# Tuning a nanobody against a SpoVG family protein

The target was a SpoVG family protein from Eubacteriales, possibly one domain of it: MATTVAARIDRLNNDDSKTKAYATLTINDAFAIHGVRLIQGKNGLFASMPSRTVTNEQGETEYVPFANPITKEASDAVRTCLVNAYNEAVEAQSEFNDMLNSDIEEVPDEEEPLTQSM

The starting binder was a nanobody (VHH): QVQLQESGGGLVQAGGSLRLSCAASGSTFRIKYRGWYRQAPGKQRELLASITRGSVAVYADSVKDRFTISRDNAKNTVYLQINSLKPEDTAVYYCNSHWPVGPRRRRDYWGQGTQVTVSS

Predicted complex (target, then binder):
Amino acid sequence: MATTVAARIDRLNNDDSKTKAYATLTINDAFAIHGVRLIQGKNGLFASMPSRTVTNEQGETEYVPFANPITKEASDAVRTCLVNAYNEAVEAQSEFNDMLNSDIEEVPDEEEPLTQSM
Amino acid sequence: QVQLQESGGGLVQAGGSLRLSCAASGSTFRIKYRGWYRQAPGKQRELLASITRGSVAVYADSVKDRFTISRDNAKNTVYLQINSLKPEDTAVYYCNSHWPVGPRRRRDYWGQGTQVTVSS
Repeated sequence: MATTVAARIDRLNNDDSKTKAYATLTINDAFAIHGVRLIQGKNGLFASMPSRTVTNEQGETEYVPFANPITKEASDAVRTCLVNAYNEAVEAQSEFNDMLNSDIEEVPDEEEPLTQSM
Repeated sequence: QVQLQESGGGLVQAGGSLRLSCAASGSTFRIKYRGWYRQAPGKQRELLASITRGSVAVYADSVKDRFTISRDNAKNTVYLQINSLKPEDTAVYYCNSHWPVGPRRRRDYWGQGTQVTVSS
């Protein structure tokens, strides 16, 4: 059966860094990958898997992921669900911030009870 | 038209937990955001948490470590799990449901509130 992936945004980054969000991926409703990051790259947003650093023989830092998609289809699914979750999280946070501010006007309910009038 | 009914409030000792429920009925298909507020005597109403139709939750910083908002779409119900209760959490808790109707305009529906009292 097809592998399902879902994403939850754990934290939005509101600074100017390339890391836009931190997320948790759930695979087949059964396994979670924590510490996933959504990174603004040159060609759009991409998923950065949780990693450790190692120093190679030239003294350079390399990143070795703890977990990663191994097919193009899985990579695309991870990116798509992360981007969708990110966009929804940004919208949800924007609405929350608007609700904190008094500049949003509550509109009266247009459907008043008519049974009292006749 | 939307009706909201809170339940689950009451008297609880500090350190305890409560789960508040808010059932929605009526023309609920337009609701985009649902949330919880509280108001203590002599204080302004405080937004605690909101949740989207897609179950994306946002929290006020003051409660994010102790409160969890969730929803059950089949029951048209949102929940607020409040843990590690402190006397300062004593308030009337209100649920809210709303959707935008224009730029910087929204239609809101409010529940009647449920009292939470935390004793030392």

The site centered on a target helix that presented acidic Glu88, Glu91 and Glu95 beside nonpolar Ala89, Ala92, Phe96, Met99 and Leu100. It continued into an acidic stretch containing a short strand, target Glu105 to Val107. The nanobody's first two binding loops, CDR1 and CDR2, met the helix along with part of the framework, while CDR3 touched the helix and paired its backbone with the strand.

All structures and binding effects described here were predicted by computation, and none came from experiment. Numbering is sequential along each chain rather than following an antibody scheme, and residues belong to the binder unless marked as the target's.

## Candidate 1: p.Val58Phe/p.Asp108Gln

Predicted binding was improved by p.Val58Phe/p.Asp108Gln. In CDR2, Val58 had rested against target Ala92, Gln93 and Phe96; the larger phenylalanine kept these contacts and reached target Leu12. In CDR3, Asp108 had placed a negative charge near target Glu106, which neutral glutamine only brushed.

Fuller packing and less repulsion were both plausible causes, but they could not be separated here. The pose also shifted, costing Thr52 its hydrogen bond to target Glu88. This candidate became the working design.

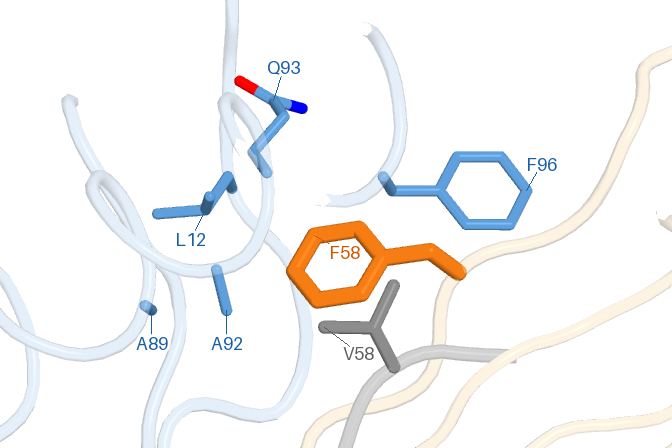
Close-up of p.Val58Phe, with the old side chain gray, the new one orange, and target Leu12, Ala92, Gln93 and Phe96 blue. Throughout, dashed lines are the polar contacts of just the one model drawn; a bond that most other predictions lack is treated as absent in the text.

## Candidate 2: p.Tyr33Met/p.Phe58Ile/p.Val101Asn

The combination p.Tyr33Met/p.Phe58Ile/p.Val101Asn left predicted binding essentially unchanged. In CDR1, Met33 retained the tyrosine's contact with target Glu95 but lost target Ala92, and Ile58 fell short of target Leu12. Meanwhile, Asn101 in CDR3 met target Val107, and Thr52 and the Gly54 backbone hydrogen-bonded to target Glu88. Gains may have offset losses, and the working design was retained.

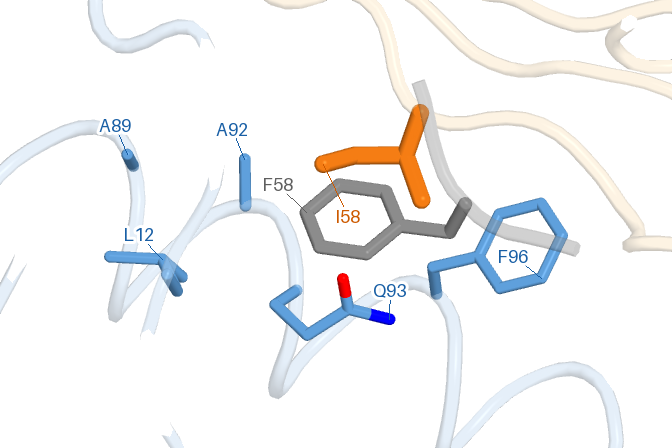
The p.Phe58Ile mutation beside target Leu12, Ala92, Gln93 and Phe96.

## Candidate 3: p.Arg30Gly/p.Val56Thr/p.Trp99Arg

Predicted affinity increased with p.Arg30Gly/p.Val56Thr/p.Trp99Arg. Val56 in CDR2 had lain against target Ile9 and Ala89. Threonine, similar in shape but bearing a hydroxyl, stayed against target Ile9 and hydrogen-bonded to its backbone. Thr52 also recovered its bond to target Glu88.

Positions 30 in CDR1 and 99 in CDR3 made no lasting target contact before or after, so Thr56 seemed the likeliest contributor, although it was not tested alone. All three mutations were carried forward.

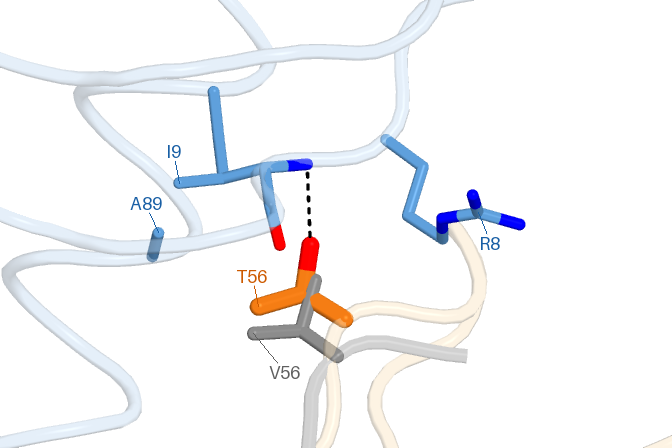
The p.Val56Thr mutation near target Arg8, Ile9 and Ala89.

## Candidate 4: p.Pro100Glu

The calculation disfavored p.Pro100Glu. Pro100 in CDR3 had only grazed target Glu95, whereas glutamate brought a negative charge close to target Glu91 and Glu95. His98 lost its hydrogen bond to target Glu95, though Tyr33 gained one. Repulsion from the acidic helix was a likely explanation, and proline was kept.

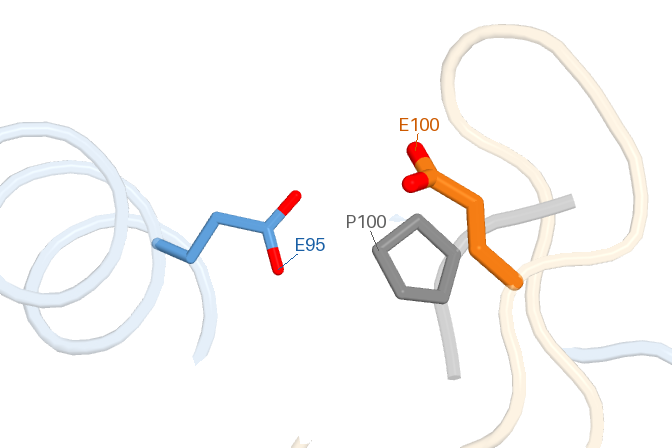
The p.Pro100Glu mutation next to target Glu95.

## Candidate 5: p.Pro100Lys

With p.Pro100Lys, predicted affinity stayed about the same. Like proline, lysine made only glancing contact with target Glu95 and formed no salt bridge. This suggested that glutamate's penalty came from its charge more than from the loss of proline, and that a nearby positive charge was not enough to help. The mutation was not adopted.

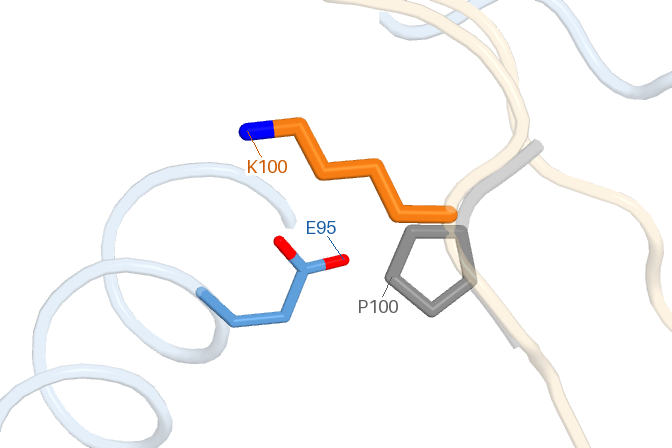
The p.Pro100Lys mutation next to target Glu95.

## Candidate 6: p.Ser50Asn/p.Arg105Ile/p.Arg106His

Predicted binding was about the same after p.Ser50Asn/p.Arg105Ile/p.Arg106His. Asn50 in CDR2 touched target Phe96 as serine had. In CDR3, Ile105 gave up a salt bridge to target Glu105, and His106 gave up those to target Glu95 and Asp98.

The backbone hydrogen bonds from position 106 to target Glu105 and Val107 survived, and Lys32 gained a salt bridge to target Glu95, which may have cushioned the losses. The working design stayed as it was.

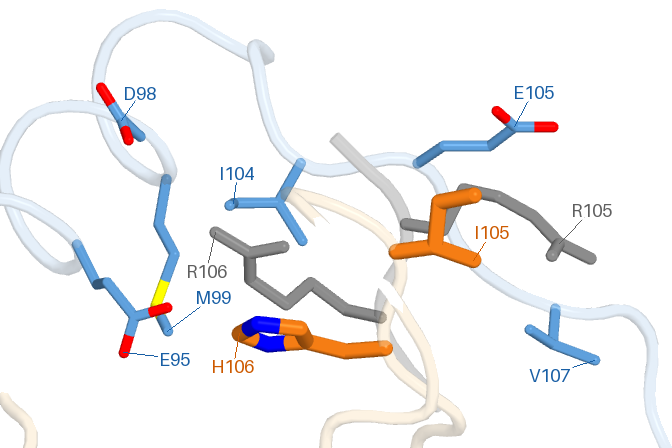
Mutations p.Arg105Ile/p.Arg106His with target Glu95, Asp98, Glu105 and Val107.

## Candidate 7: p.Gly54Ser

The single mutation p.Gly54Ser was predicted to boost binding. Gly54 in CDR2 had lightly touched target Ala7, Arg8 and Glu88. Serine hydrogen-bonded to target Glu88 through both backbone and side chain. A small hydroxyl donor suits a carboxylate, and it probably reinforced the attachment already made by Thr52. Ser54 joined the working design.

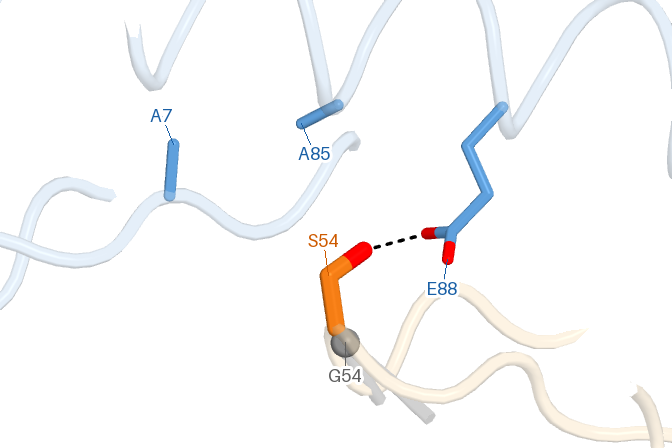
The p.Gly54Ser mutation among target Ala7, Ala85 and Glu88.

## Candidate 8: p.Phe58Val

Predicted affinity was much lower with the reversion p.Phe58Val. In the working design, Phe58 now spanned target Ala89, Ala92, Gln93 and Phe96; valine no longer reached Ala89 of that patch. The hydrogen bonds from the Ser54 backbone to target Glu88 and from Thr56 to target Ile9 also disappeared, with Thr56 turning to target Glu88 instead.

This isolated change showed that phenylalanine mattered in this background, perhaps by seating the rest of CDR2 as well as by packing. Phe58 was kept.

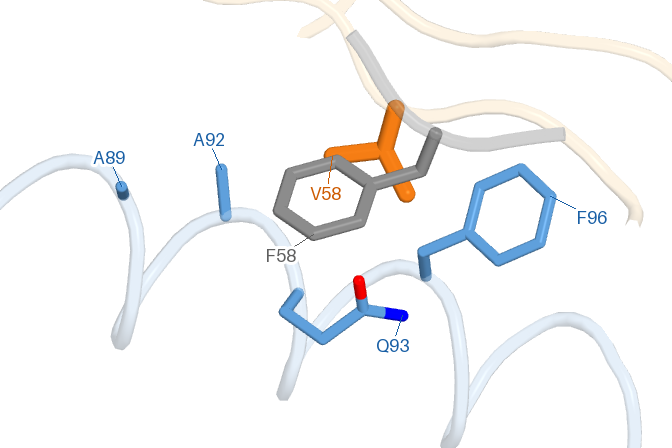
The p.Phe58Val mutation against target Ala89, Ala92, Gln93 and Phe96.

## Candidate 9: p.Arg53Thr/p.Thr56Ile

The pair p.Arg53Thr/p.Thr56Ile sharply reduced predicted binding. Position 53 in CDR2 only skimmed target Glu88 with either side chain. Ile56, lacking a hydroxyl, lost the bond to the target Ile9 backbone and leaned on target Ala89 instead. Thr52 and the Ser54 backbone also released target Glu88. Disruption of this polar network probably explained the decline, and neither mutation was kept.

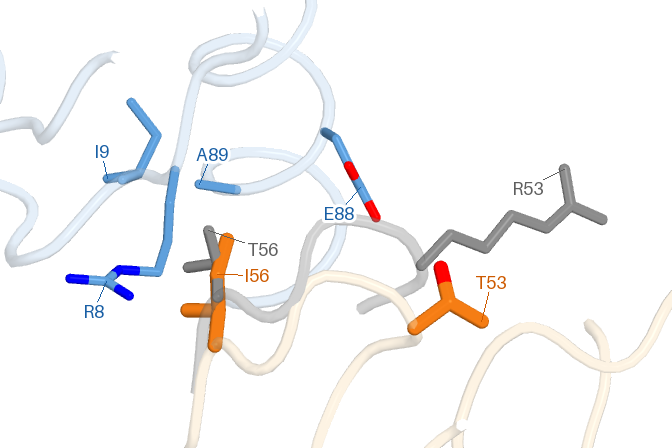
Mutations p.Arg53Thr/p.Thr56Ile near target Arg8, Ile9, Glu88 and Ala89.

## Candidate 10: p.Lys32Tyr/p.Phe58Leu/p.Arg99Ser

Predicted affinity decreased with p.Lys32Tyr/p.Phe58Leu/p.Arg99Ser. Lys32 in CDR1 had formed a salt bridge with target Glu91, but tyrosine found no stable partner. Leu58 held most of the phenylalanine's patch while losing target Ala89, and position 99 remained without lasting contact. Either lost interaction could have been responsible, and the candidate was set aside.

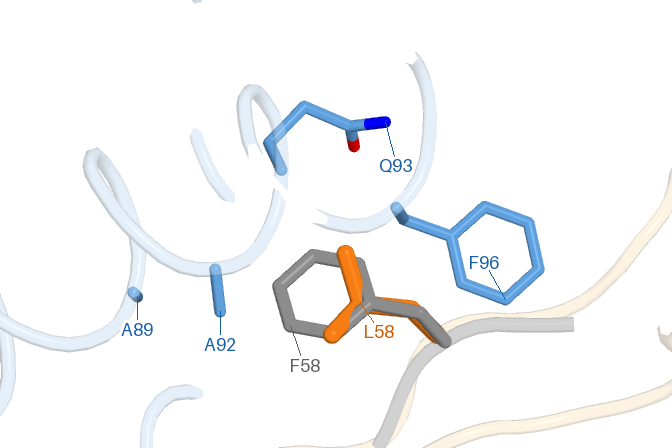
The p.Phe58Leu mutation facing target Ala89, Ala92, Gln93 and Phe96.

## Candidate 11: p.Arg105Gln/p.Arg106Ser

The calculation was largely indifferent to p.Arg105Gln/p.Arg106Ser. Gln105 stayed against target Val107 and hydrogen-bonded to target Glu105. Ser106 shed the arginine's packing and its salt bridges to target Glu95 and Asp98, while Arg104 picked up the latter partner.

As in candidate 6, backbone pairing with the target strand persisted, suggesting that it mattered more than these side chains did. Both arginines remained in the working design.

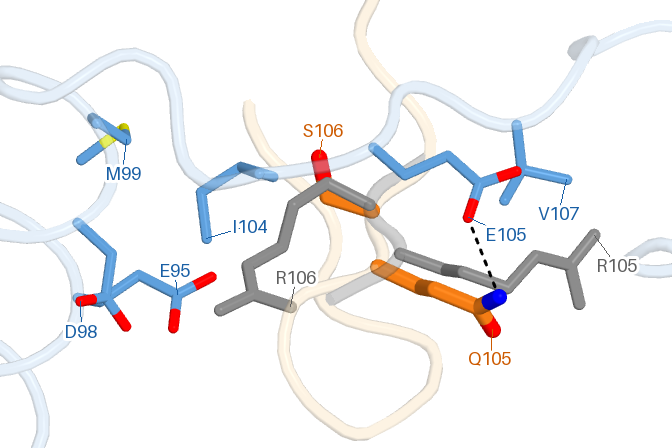
Mutations p.Arg105Gln/p.Arg106Ser with target Glu95, Asp98, Glu105 and Val107.

## Candidate 12: p.Phe58Asn/p.Tyr59Ala

A large drop in predicted affinity followed p.Phe58Asn/p.Tyr59Ala. Of the phenylalanine's partners, Asn58 retained only target Phe96, which neighboring position 59 merely brushed before and after. Thr56 came away from target Ile9, and the Ser54 backbone from target Glu88. A small polar amide was probably a poor match for this largely nonpolar patch. The pair was discarded.

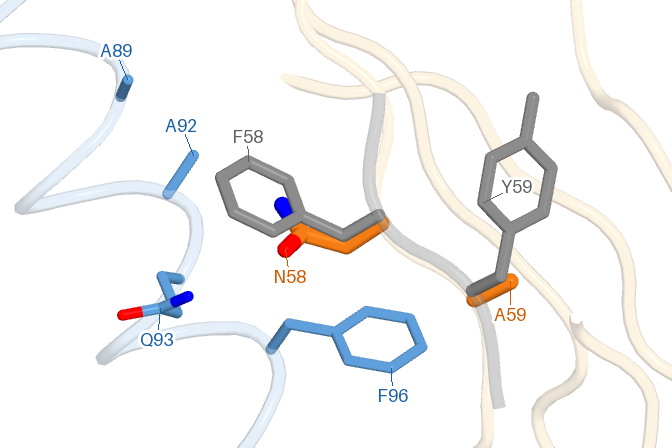
Mutations p.Phe58Asn/p.Tyr59Ala beside target Ala89, Ala92, Gln93 and Phe96.

## Candidate 13: p.Tyr33Trp/p.Phe58Tyr/p.Tyr109Trp

The aromatic exchanges p.Tyr33Trp/p.Phe58Tyr/p.Tyr109Trp were predicted to diminish binding. Trp33 added contact with target Glu91, and Tyr58 preserved the ring's packing while hydrogen-bonding to the target Ala89 backbone. In CDR3, however, Trp109 lost the tyrosine's contact with target Asp109, and Arg106 let go of target Asp98 and Met99. An added hydrogen bond thus did not guarantee a gain. No single mutation could be blamed, and none was kept.

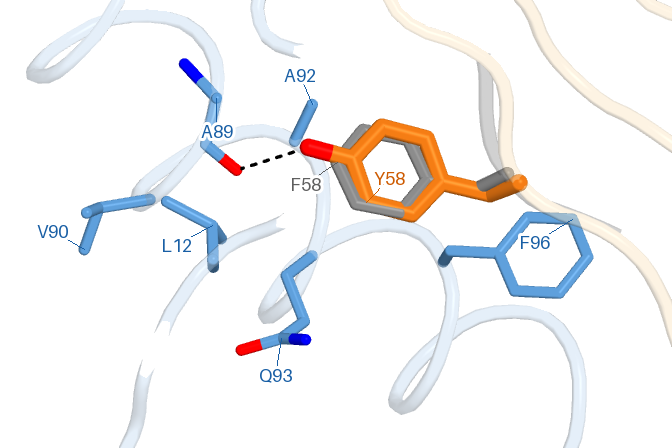
The p.Phe58Tyr mutation among target Leu12, Ala89, Ala92, Gln93 and Phe96.

## Candidate 14: p.Ser54Asp/p.Tyr59Asn

Predicted binding was reduced by p.Ser54Asp/p.Tyr59Asn. Asp54 lost the serine's hydrogen bonds to target Glu88, and Thr52 lost its hold there too. Position 59 stayed at the fringe of target Phe96. Replacing a hydroxyl donor with a carboxylate probably made the loop a poor partner for glutamate, and the working design was left alone.

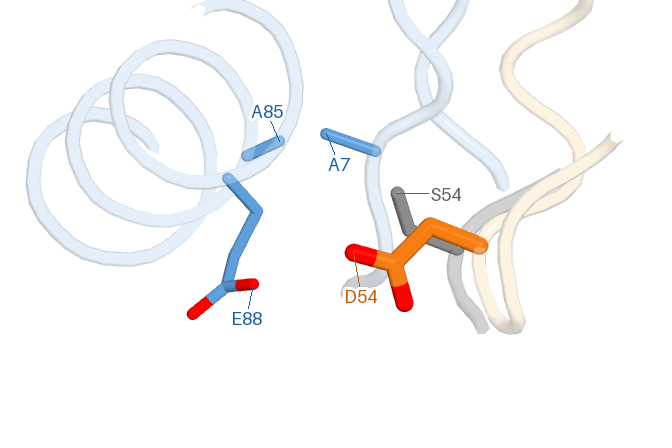
The p.Ser54Asp mutation near target Ala7, Ala85 and Glu88.

## Candidate 15: p.Tyr33Lys/p.Phe58Trp/p.Tyr59His

The set p.Tyr33Lys/p.Phe58Trp/p.Tyr59His was strongly disfavored by the calculation. Tyr33 and Phe58 had both lain on the target helix, with Tyr59 at its edge. The variant could not be placed reliably on the target, so there were no new contacts to explain the result. It was not carried forward.

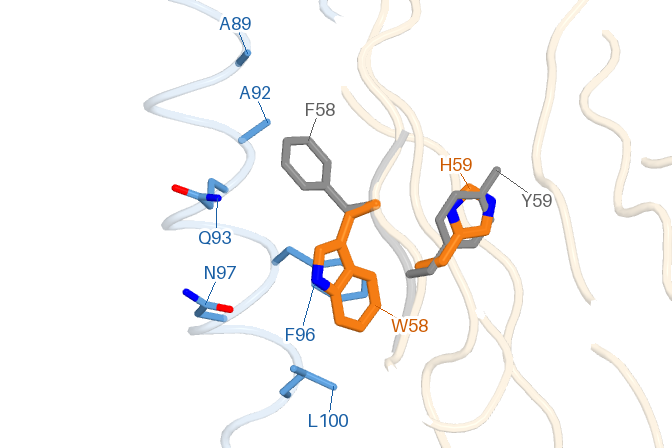
Mutations p.Phe58Trp/p.Tyr59His, overlaid on the working design's pose, with target Ala92, Gln93, Phe96 and Leu100.

## Candidate 16: p.Tyr33Trp/p.Phe58Met/p.Pro100Trp

With p.Tyr33Trp/p.Phe58Met/p.Pro100Trp, predicted affinity decreased steeply. Met58 touched the same target residues as phenylalanine, Trp33 traded target Ala92 and Glu95 for target Met99, and Trp100 settled against target Glu95 and Ile104.

Although CDR3 gained interactions with target Glu106, the Lys32 salt bridge to target Glu91 and the Ser54 backbone bond to target Glu88 were lost. The bulky rings may have displaced their neighbors, but the mutations were not separated. All were dropped.

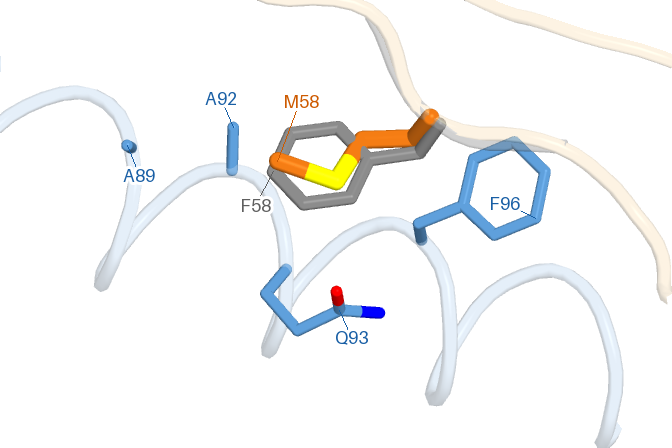
The p.Phe58Met mutation against target Ala89, Ala92, Gln93 and Phe96.

## Candidate 17: p.Ser54His/p.Thr56Ala

Predicted binding was greatly reduced by p.Ser54His/p.Thr56Ala. His54 still hydrogen-bonded to target Glu88, but no longer through its backbone. Ala56 lost the threonine's hydrogen bond and close packing with target Ile9, and farther away His98 parted from target Glu95. The result again suggested that this part of CDR2 suited small hydroxyl side chains, and both were retained.

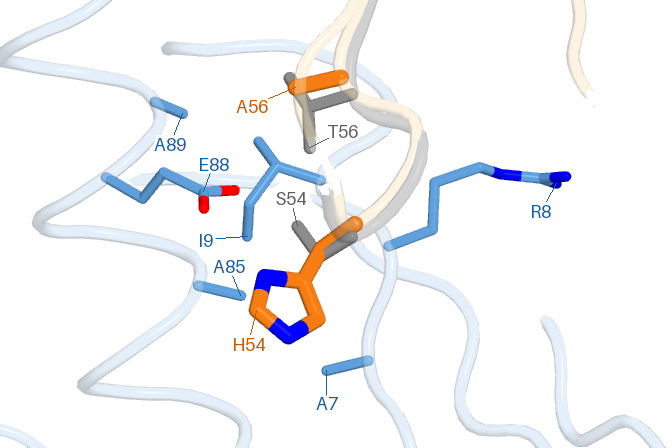
Mutations p.Ser54His/p.Thr56Ala near target Arg8, Ile9, Glu88 and Ala89.

## Candidate 18: p.Arg99Tyr/p.Arg105Ile/p.Tyr109Trp

Predicted affinity held roughly steady with p.Arg99Tyr/p.Arg105Ile/p.Tyr109Trp. Position 99 still lacked a regular partner, and Ile105 kept target Val107 while losing target Glu105. Trp109 and Arg107 both lost contact with target Asp109. These peripheral contacts appeared dispensable, which also made Trp109 a less likely sole cause of the decline in candidate 13. The working design was not altered.

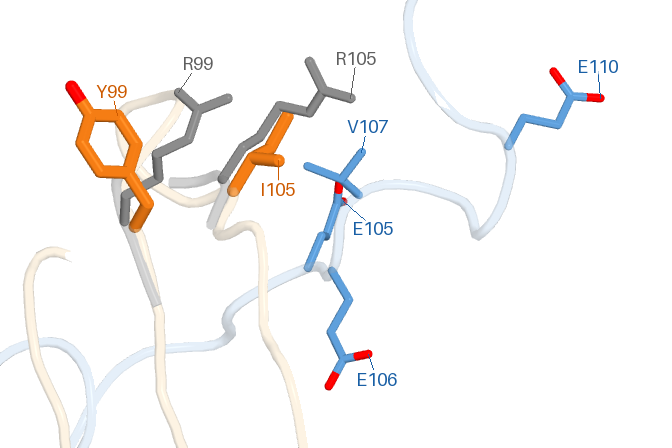
Mutations p.Arg99Tyr/p.Arg105Ile with target Glu105, Glu106, Val107 and Glu110.

## Candidate 19: p.Arg53Lys/p.Thr56Glu/p.His98Met

The combination p.Arg53Lys/p.Thr56Glu/p.His98Met gave far lower predicted affinity. Lys53 lost the arginine's faint contact with target Glu88. Glu56 lacked the threonine's bond to the target Ile9 backbone, and Thr52 and the Ser54 backbone detached from target Glu88. In CDR3, Met98 preserved packing with target Glu95 and Met99 but not the histidine's hydrogen bond. Losses in either loop could have contributed, and the candidate was rejected.

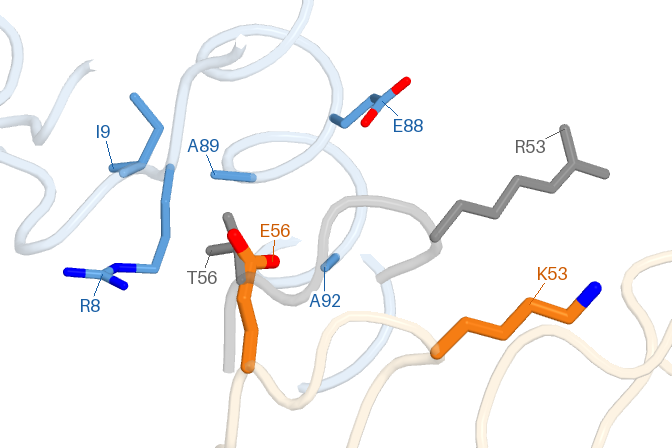
Mutations p.Arg53Lys/p.Thr56Glu beside target Arg8, Ile9, Glu88 and Ala89.

## The resulting design

The best design overall was candidate 7: QVQLQESGGGLVQAGGSLRLSCAASGSTFGIKYRGWYRQAPGKQRELLASITRSSTAFYADSVKDRFTISRDNAKNTVYLQINSLKPEDTAVYYCNSHRPVGPRRRRQYWGQGTQVTVSS

It carried p.Arg30Gly/p.Gly54Ser/p.Val56Thr/p.Val58Phe/p.Trp99Arg/p.Asp108Gln. Its predicted binding was greatly improved over the starting nanobody, and its interface was modelled with confidence.

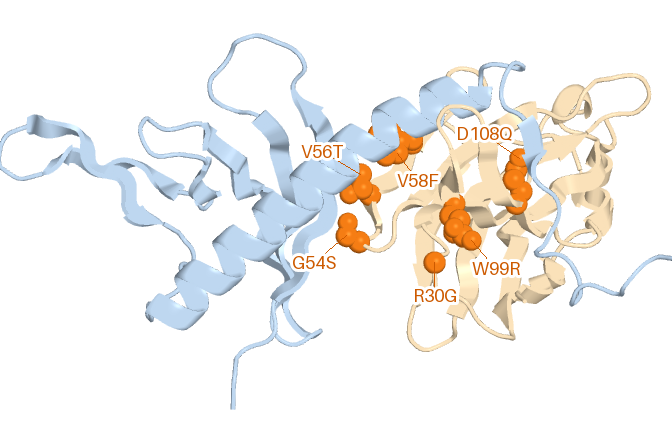
The whole final complex, with the target pale blue, the binder pale orange and side chains differing from the start as orange spheres.

## What this target wanted from a binder

The predictions were clearest in CDR2. They favored phenylalanine at 58 across target Ala89, Ala92, Gln93 and Phe96, together with small hydroxyl side chains: serine at 54, joining Thr52 at target Glu88, and threonine at 56, bonded to the target Ile9 backbone. Once these were in place, every candidate that replaced one had lower predicted affinity, though most carried other mutations too. Isoleucine at 58 was tolerated in one earlier combination.

The favored design also kept Lys32 paired with target Glu91, Tyr33 and His98 at target Glu95, and framework Leu47 on target Phe96, Met99 and Leu100, although none was tested alone. Along the target strand, it paired through the backbone at positions 104 and 106. Side chains at 99, 105 and 106 could vary with little predicted effect.

The predictions argued against acidic side chains near the target's glutamates, most directly at position 100 and, in combinations, at 54, 56 and 108. They also disfavored shrinking position 58 to valine, and additions of bulk that came at the expense of the CDR2 hydrogen bonds.